Changing a minibinder against an RNA 2',3'-cyclic phosphodiesterase

The target is a bacterial RNA 2',3'-cyclic phosphodiesterase, or possibly one domain of it. The binding site spans strands, loops and a helix, with both nonpolar and charged side chains.

Target sequence: MTSRMLFAALTFDARSVARLLTIQHDLPLPRDMFRLIGERMLHLTLAYYGPTQPEREKRILETLTTIRRHQTPQLRVDSVLLLPSRTSPRVVTLGVEATEALTSLNELAQIEASDAFLPHVTLARLTSSALEGHPLRLQPHIRALSTYNIEPFSLYPETVTLFESVRKGDTTYVPITVYPLS

The binder is a helical protein of 93 residues.

Starting sequence: MRRALEEFMEEHPELFEKFEKFFRYYRGDEDFEDFIENFTKEDFKEMKSILKKRASSSGASKRYRERIKNRLKFLDLLEKYLEKLEERERRER

Structure prediction before any mutation:
Amino acid sequence: MTSRMLFAALTFDARSVARLLTIQHDLPLPRDMFRLIGERMLHLTLAYYGPTQPEREKRILETLTTIRRHQTPQLRVDSVLLLPSRTSPRVVTLGVEATEALTSLNELAQIEASDAFLPHVTLARLTSSALEGHPLRLQPHIRALSTYNIEPFSLYPETVTLFESVRKGDTTYVPITVYPLS
Amino acid sequence: MRRALEEFMEEHPELFEKFEKFFRYYRGDEDFEDFIENFTKEDFKEMKSILKKRASSSGASKRYRERIKNRLKFLDLLEKYLEKLEERERRER
């Protein structure tokens, strides 16, 4: 095991996290079908690096140290998104506008060019039970989530953090390096 | 679609790596093998629809819209390639 699964993400201030937890609680996410993302794991991914050798990890760290020089973006939440699709969902997320400032941070965080960025904050994952069960059990919840109207609001990023994604039964995110934002 | 994706992975591993990185980001860091097992043509359509909708939002930058346009082209080409693989499999056995 010579590589680590890495990604860089924005984390949020305490008020933003409290707001996210409130929405997570208010959404129709019964626990037999949805596993909620924990308070310490809430984030907005800037760049997914995937399996990373130590040499490439060093380049990532150097790149991330420059991000603090850029203006901290406002993160405007405007929707509930079911990804990858409403017909075959895997995660329930909040969509975030891809503003110029946020797009610039994504571009700075990438080591290799990427053609895609769909900024979002994951609130819940579907369980194996939900995925393996009869589709009619899941459909009313998908409909409720798909028609949920969210009043737009702001999240306030507090850090850029390099995370390792560790699979030990469930996936957990271990902060490797934290870069405070001002 | 799953068999075509598996064959695509075997035949074009470097191009598949680009596809894999996109989908891991798109879905978060969920197990990519679970993704392959459950991926459908409807997922292609919805992914393209979501990307188009987000690129059309009033807050989306011009640079972001151009990047999404390129991603949509990639998804279109990949979808056509996978359809050809499925058609070939039906003819051969």

All structures and effects on binding here come from computation and are plausible guesses rather than measurements. Each step changes the parent, meaning the best design so far. Residues belong to the binder unless labelled as the target's.

Problem: The first step is Y81E, in helix 5, where the tyrosine has no lasting contact with the target. Is the variant predicted to retain less affinity than the parent?

Solution: No, it is predicted to hold more, and Y81E is carried forward. The glutamate makes no steady contact either. Elsewhere, R54 gains contacts with target S79 and L81, and R67 with target T103. Any benefit seems indirect, and the contacts leave its cause unclear.

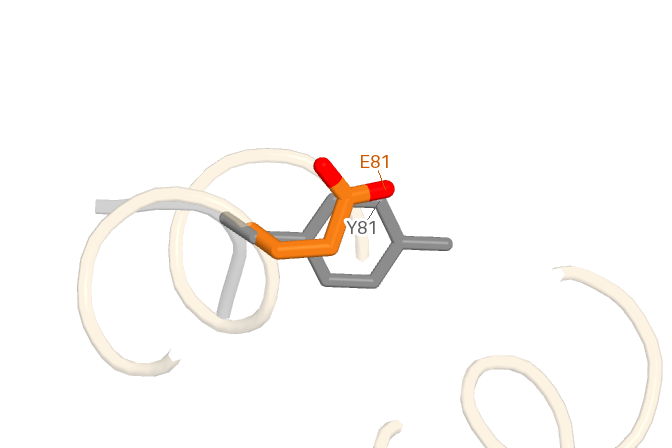
Y81E has no target residue near enough to draw; close-ups show old side chains in gray, new ones in orange and target residues in blue. Each close-up shows one of several predicted models, with close polar atoms joined by dashes; the text follows the consensus of the predictions, so the two can differ.

Problem: In helix 2, Y25 lies against target T45, Y48, F117, L118 and H120 and hydrogen-bonds to the L118 backbone, while Y26 touches target L118. D43, in helix 4, grazes target P84. Estimate whether Y25L+Y26L+D43E improves, impairs or maintains binding.

Solution: It likely impairs binding, so the parent stays. L25 touches target A47, Y48 and A116 but loses the hydrogen bond. L26 meets target L83, L118 and H120, and E43 remains peripheral. The lost tyrosine contacts may matter, but no change is tested alone.

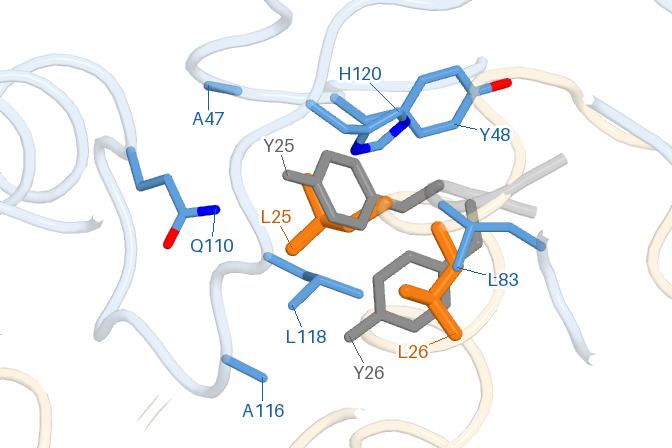
Y25L+Y26L is shown with target Y48, L83, A116, L118 and H120.

Problem: R63, in helix 5, forms salt bridges with target E100 and E107 and a hydrogen bond with target S104. Is the interaction likely to be reinforced by R63K?

Solution: No, it is likely undermined severely. Lysine keeps only target E107 as a partner, and R54 loses target S79 and L81. Arginine's broad guanidinium group can probably span this acidic stretch of helix in a way that lysine's single amino group cannot.

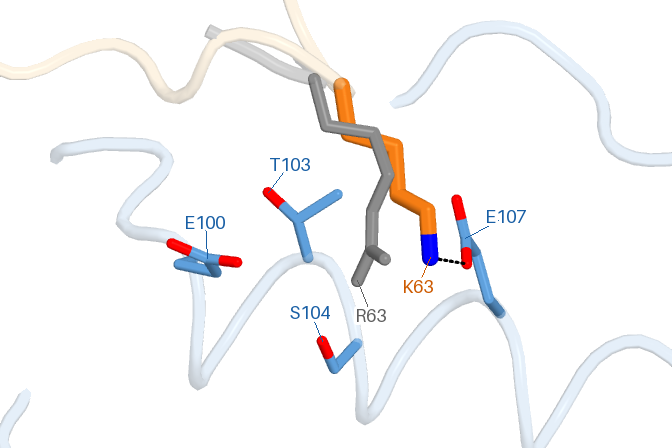
R63K is shown with target E100, S104 and E107.

Problem: D29, in helix 3, has no stable contact, and M47, in helix 4, rests on target P84. Y64, in helix 5, sits against target A98 and F117, hydrogen-bonding to the latter's backbone. Is D29S+M47L+Y64H expected to retain less affinity than the parent?

Solution: Yes, it is expected to retain far less. The variant cannot be placed reliably on the target. A shorter histidine may fail to reach the backbone as tyrosine does, though the other changes could also be responsible.

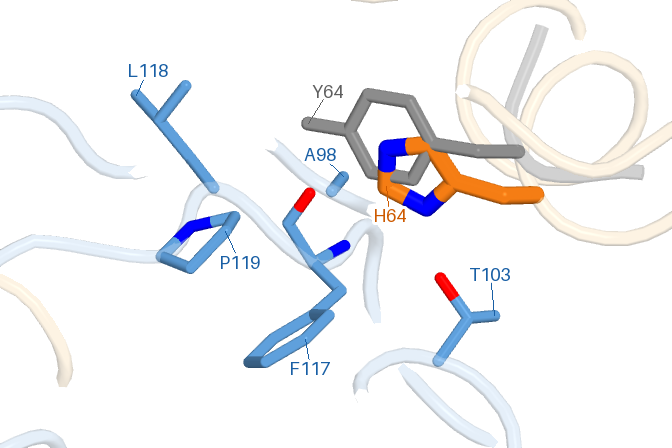
Y64H is shown with target A98, T103, F117 and P119.

Problem: E46, in helix 4, touches target S85 and hydrogen-bonds to target T87. Estimate whether E46R improves, impairs or maintains binding.

Solution: It likely impairs binding greatly, and no dependable binding arrangement emerges. This target loop also carries R86, which pairs with E46 in the starting design. Reversing the charge plausibly turns attraction into repulsion.

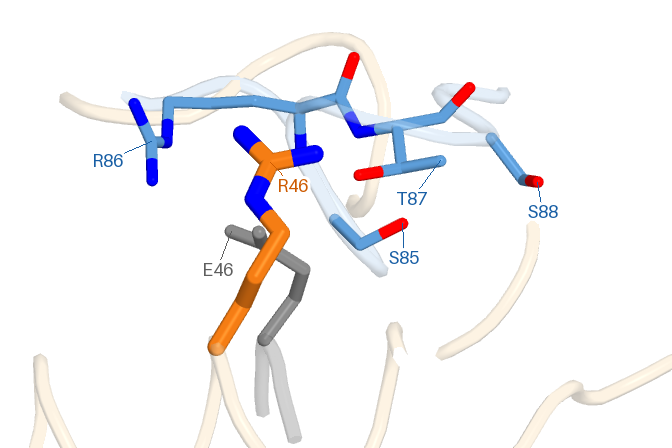
E46R is overlaid on the parent's pose beside target S85, R86, T87 and S88.

Problem: I50, in helix 4, nestles against target L83 and L118. Is I50Y likely to strengthen the interaction?

Solution: No, it likely weakens it sharply. Tyrosine touches target L81, L82 and L83 and hydrogen-bonds to the L82 backbone, but no longer meets L118. R54 loses target L81, and R27 loses target P84. The bulky ring may crowd a spot suited to a smaller aliphatic group, so new contacts need not mean a better fit.

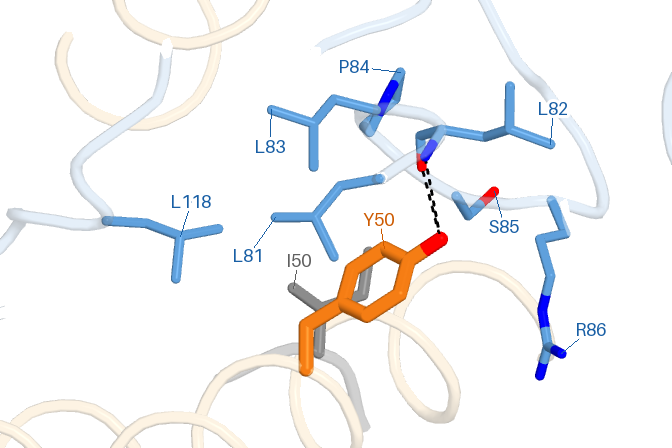
I50Y is shown with target L81, L82, L83 and L118.

Problem: E46K replaces the glutamate that contacts target S85 and T87. Is this variant predicted to have less affinity than the parent?

Solution: Yes, it is predicted to have much less, with no trustworthy placement on the target. Lysine and arginine differ in shape but fare alike here, which points to positive charge near target R86 as the trouble.

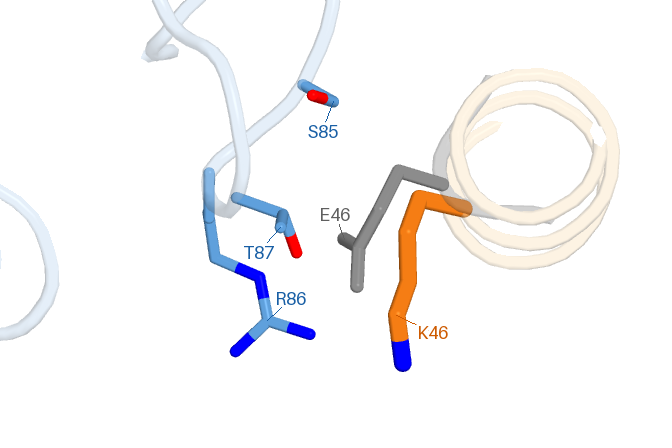
E46K is overlaid on the parent's pose beside target S85, R86 and T87.

Problem: In helix 2, R24 brushes target M5 and Y48, and R27 lies on target P84, close to target R90. D31, in helix 3, forms a salt bridge with target R167. Estimate whether R24K+R27V+D31A improves, impairs or maintains binding.

Solution: It likely improves binding, and all three changes enter the parent. K24 settles against target Y48, V27 keeps target P84, and A31 trades the salt bridge for contact with target R90. Removing the repulsion between R27 and target R90 is a reasonable explanation, although its share cannot be separated out.

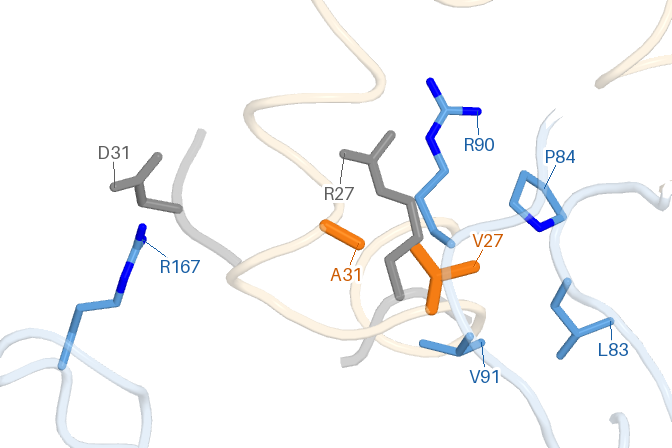
R27V+D31A is shown with target P84, R90 and R167.

Problem: D29 now hydrogen-bonds to target Y48 and S165, and F35, also in helix 3, touches target P84. Y64 contacts target A98, T103 and F117, including the F117 backbone. Is the interaction likely to be reinforced by D29A+F35Y+Y64L?

Solution: No, it is likely undermined badly. Y35 adds contact with target R90, but A29 and L64 lose their hydrogen bonds and only skim the surface. D34 also loses its salt bridge to target R90. This is another steep fall with Y64 replaced, although both such steps also change D29.

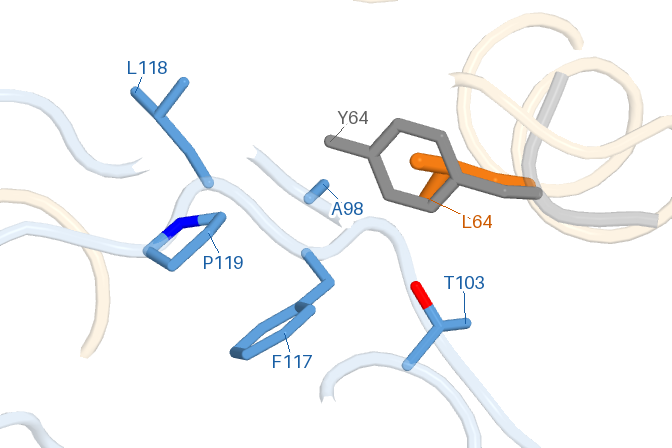
Y64L is shown with target A98, T103 and F117.

Problem: F23, in helix 2, and E33, in helix 3, have no persistent contacts, while A31 touches target R90. Is F23S+A31T+E33D expected to retain less affinity than the parent?

Solution: No, it is expected to retain about the same, and the parent is kept. T31 still touches target R90, and S23 and D33 make no steady contacts. With so little altered at the interface, these positions appear to allow some variety.

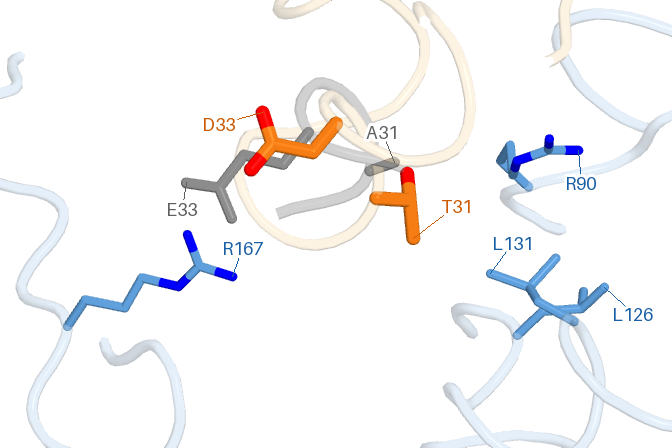
A31T+E33D is shown with target R90, L131 and R167.

Problem: Y26 lies against target L83, P84 and L118, and V27 against target P84. K52, in helix 4, has no regular contact. Estimate whether Y26Q+V27I+K52R improves, impairs or maintains binding.

Solution: It likely improves binding and becomes the parent. Q26 keeps only target L83, and R52 still has no steady partner. I27 reaches target L83, P84 and R90, and its backbone hydrogen-bonds to target R125. Y25 gains target A116 and L118. Isoleucine may fill this patch better than valine, perhaps helped by a slimmer neighbor, but the credit belongs to the set.

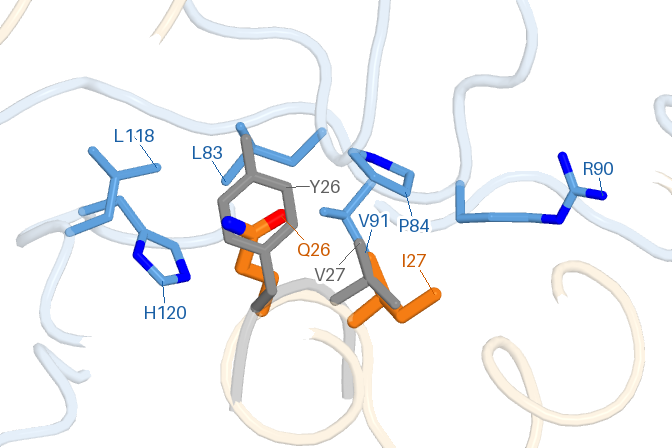
Y26Q+V27I is shown with target L83, P84, R90 and L118.

Problem: Y25 contacts target T45, Y48, A116, F117, L118 and H120, while I27 contacts target L83, P84, R90 and R125. Y64 sits on target A98, F117 and P119. Is Y25F+I27Y+Y64F likely to strengthen the interaction?

Solution: No, it likely weakens it. F25 and F64 still touch the target but lose the hydrogen bonds to its backbone at L118 and F117, respectively. Y27 keeps target L83 and P84 but loses R90 and R125. Either the missing hydroxyl groups or the extra bulk at 27 could account for the decline.

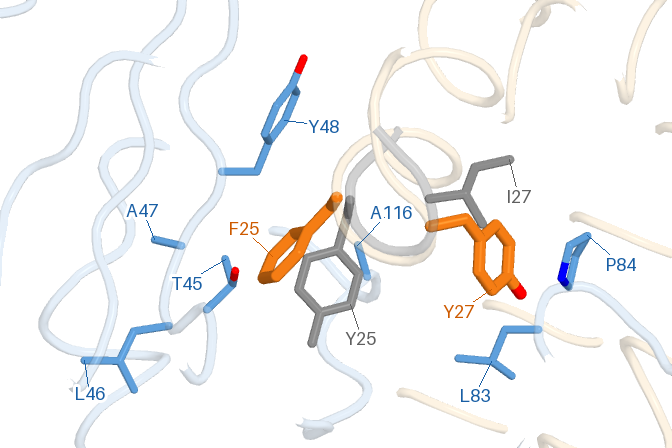
Y25F+I27Y is shown with target T45, Y48, L83, P84 and A116.

Problem: Y25 spreads over target T45, Y48 and nearby residues, bonding to the target's L118 backbone. Q26 touches target L83, and G59, in a loop, grazes target E97, A98 and T99. Is Y25Q+Q26L+G59K predicted to retain less affinity than the parent?

Solution: No, its predicted affinity is about the same, so the parent stands. Q25 touches target Y48 and hydrogen-bonds to the target's A116 backbone. L26 meets target L118 and H120, and K59 meets target E97. Tyrosine therefore seems replaceable at 25, perhaps because glutamine also bonds to backbone, or because the other changes compensate.

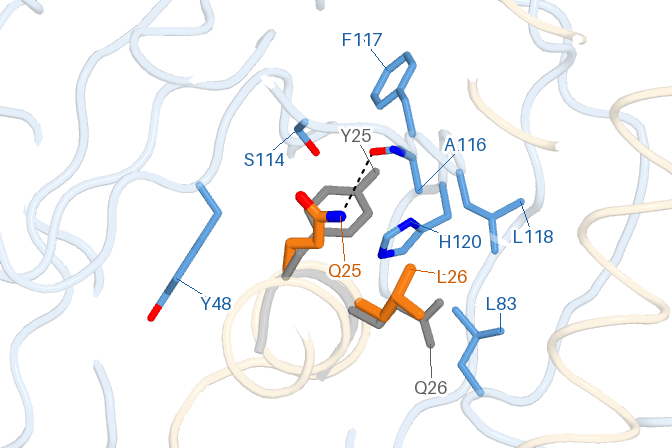
Y25Q+Q26L is shown with target Y48, A116, L118 and H120.

Problem: Y25 has its broad contacts and its bond to the target's L118 backbone, A31 touches target R90, and G59 skims target E97. Estimate whether Y25V+A31K+G59R improves, impairs or maintains binding.

Solution: It likely impairs binding. V25 keeps only target Y48. K31 touches target R90 and L131 and bonds to the target's L126 backbone. R59 forms a salt bridge with target E97 but sits near target R76. Valine's short reach and lack of a hydrogen-bonding group may hurt, as may the new positive charges beside target arginines.

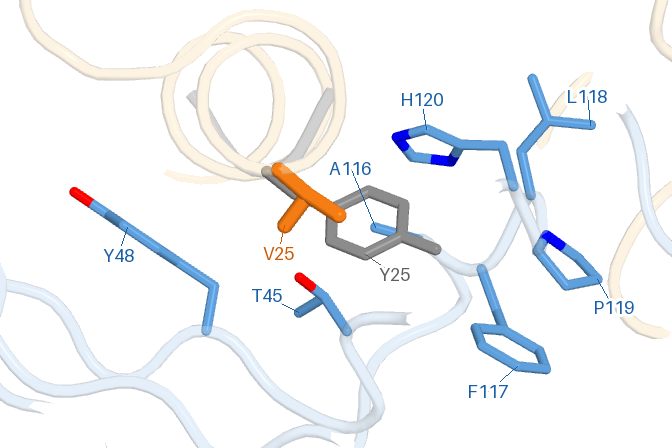
Y25V is shown with target T45, Y48, L118 and H120.

Problem: E46 now lies against target S85 and R86, forming a salt bridge with the latter. Is the interaction likely to be reinforced by E46D?

Solution: No, it is likely left much as it is, and the change is not kept. Aspartate preserves those contacts and adds a hydrogen bond to the target's R86 backbone. Given the arginine and lysine results, charge seems to matter more than length here.

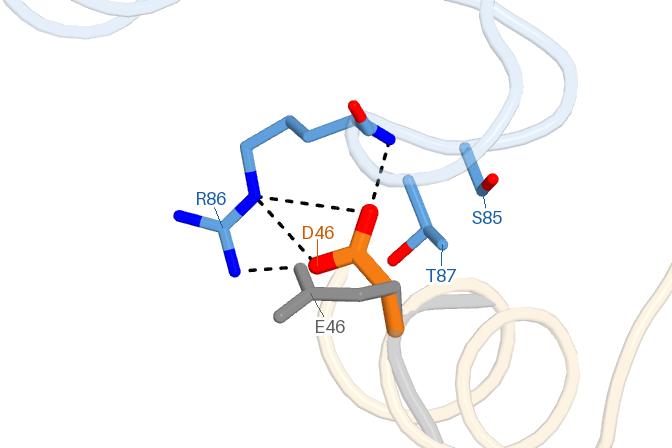
E46D is shown with target S85, R86 and T87.

The best design overall carries R24K+Y26Q+R27I+D31A+K52R+Y81E relative to the start. It is predicted to bind far better than the starting design, with a confidently modelled interface.

Final sequence: MRRALEEFMEEHPELFEKFEKFFKYQIGDEAFEDFIENFTKEDFKEMKSILRKRASSSGASKRYRERIKNRLKFLDLLEKELEKLEERERRER

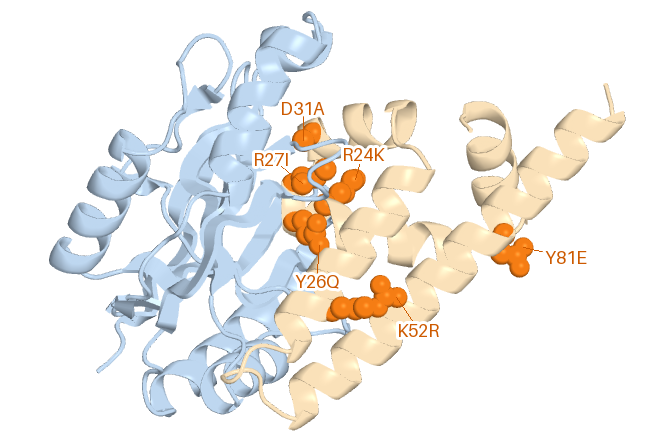
The final complex shows the target in pale blue, the binder in pale orange and the side chains that differ from the start as orange spheres.

What does this target want from a binder? Single changes give the clearest evidence. The predictions favor arginine at 63 to span target E100, S104 and E107, an acidic residue at 46 facing target R86, and isoleucine rather than a bulky ring at 50, against target L83.

More tentatively, they favor tyrosine at 64 to bond to the target's F117 backbone, and a backbone-bonding side chain at 25, such as tyrosine or perhaps glutamine. They also favor a branched aliphatic residue at 27, over target P84, and a small neutral one at 31, beside target R90. R54 and R67 supply salt bridges to target D78, E107 and D115 in the final model, but neither is varied.

The predictions argue against positive charge at 46 and lysine at 63. Less firmly, they discourage positive charge near target R90 and replacements at 25 or 64 that give up the hydrogen bonds to the target's backbone.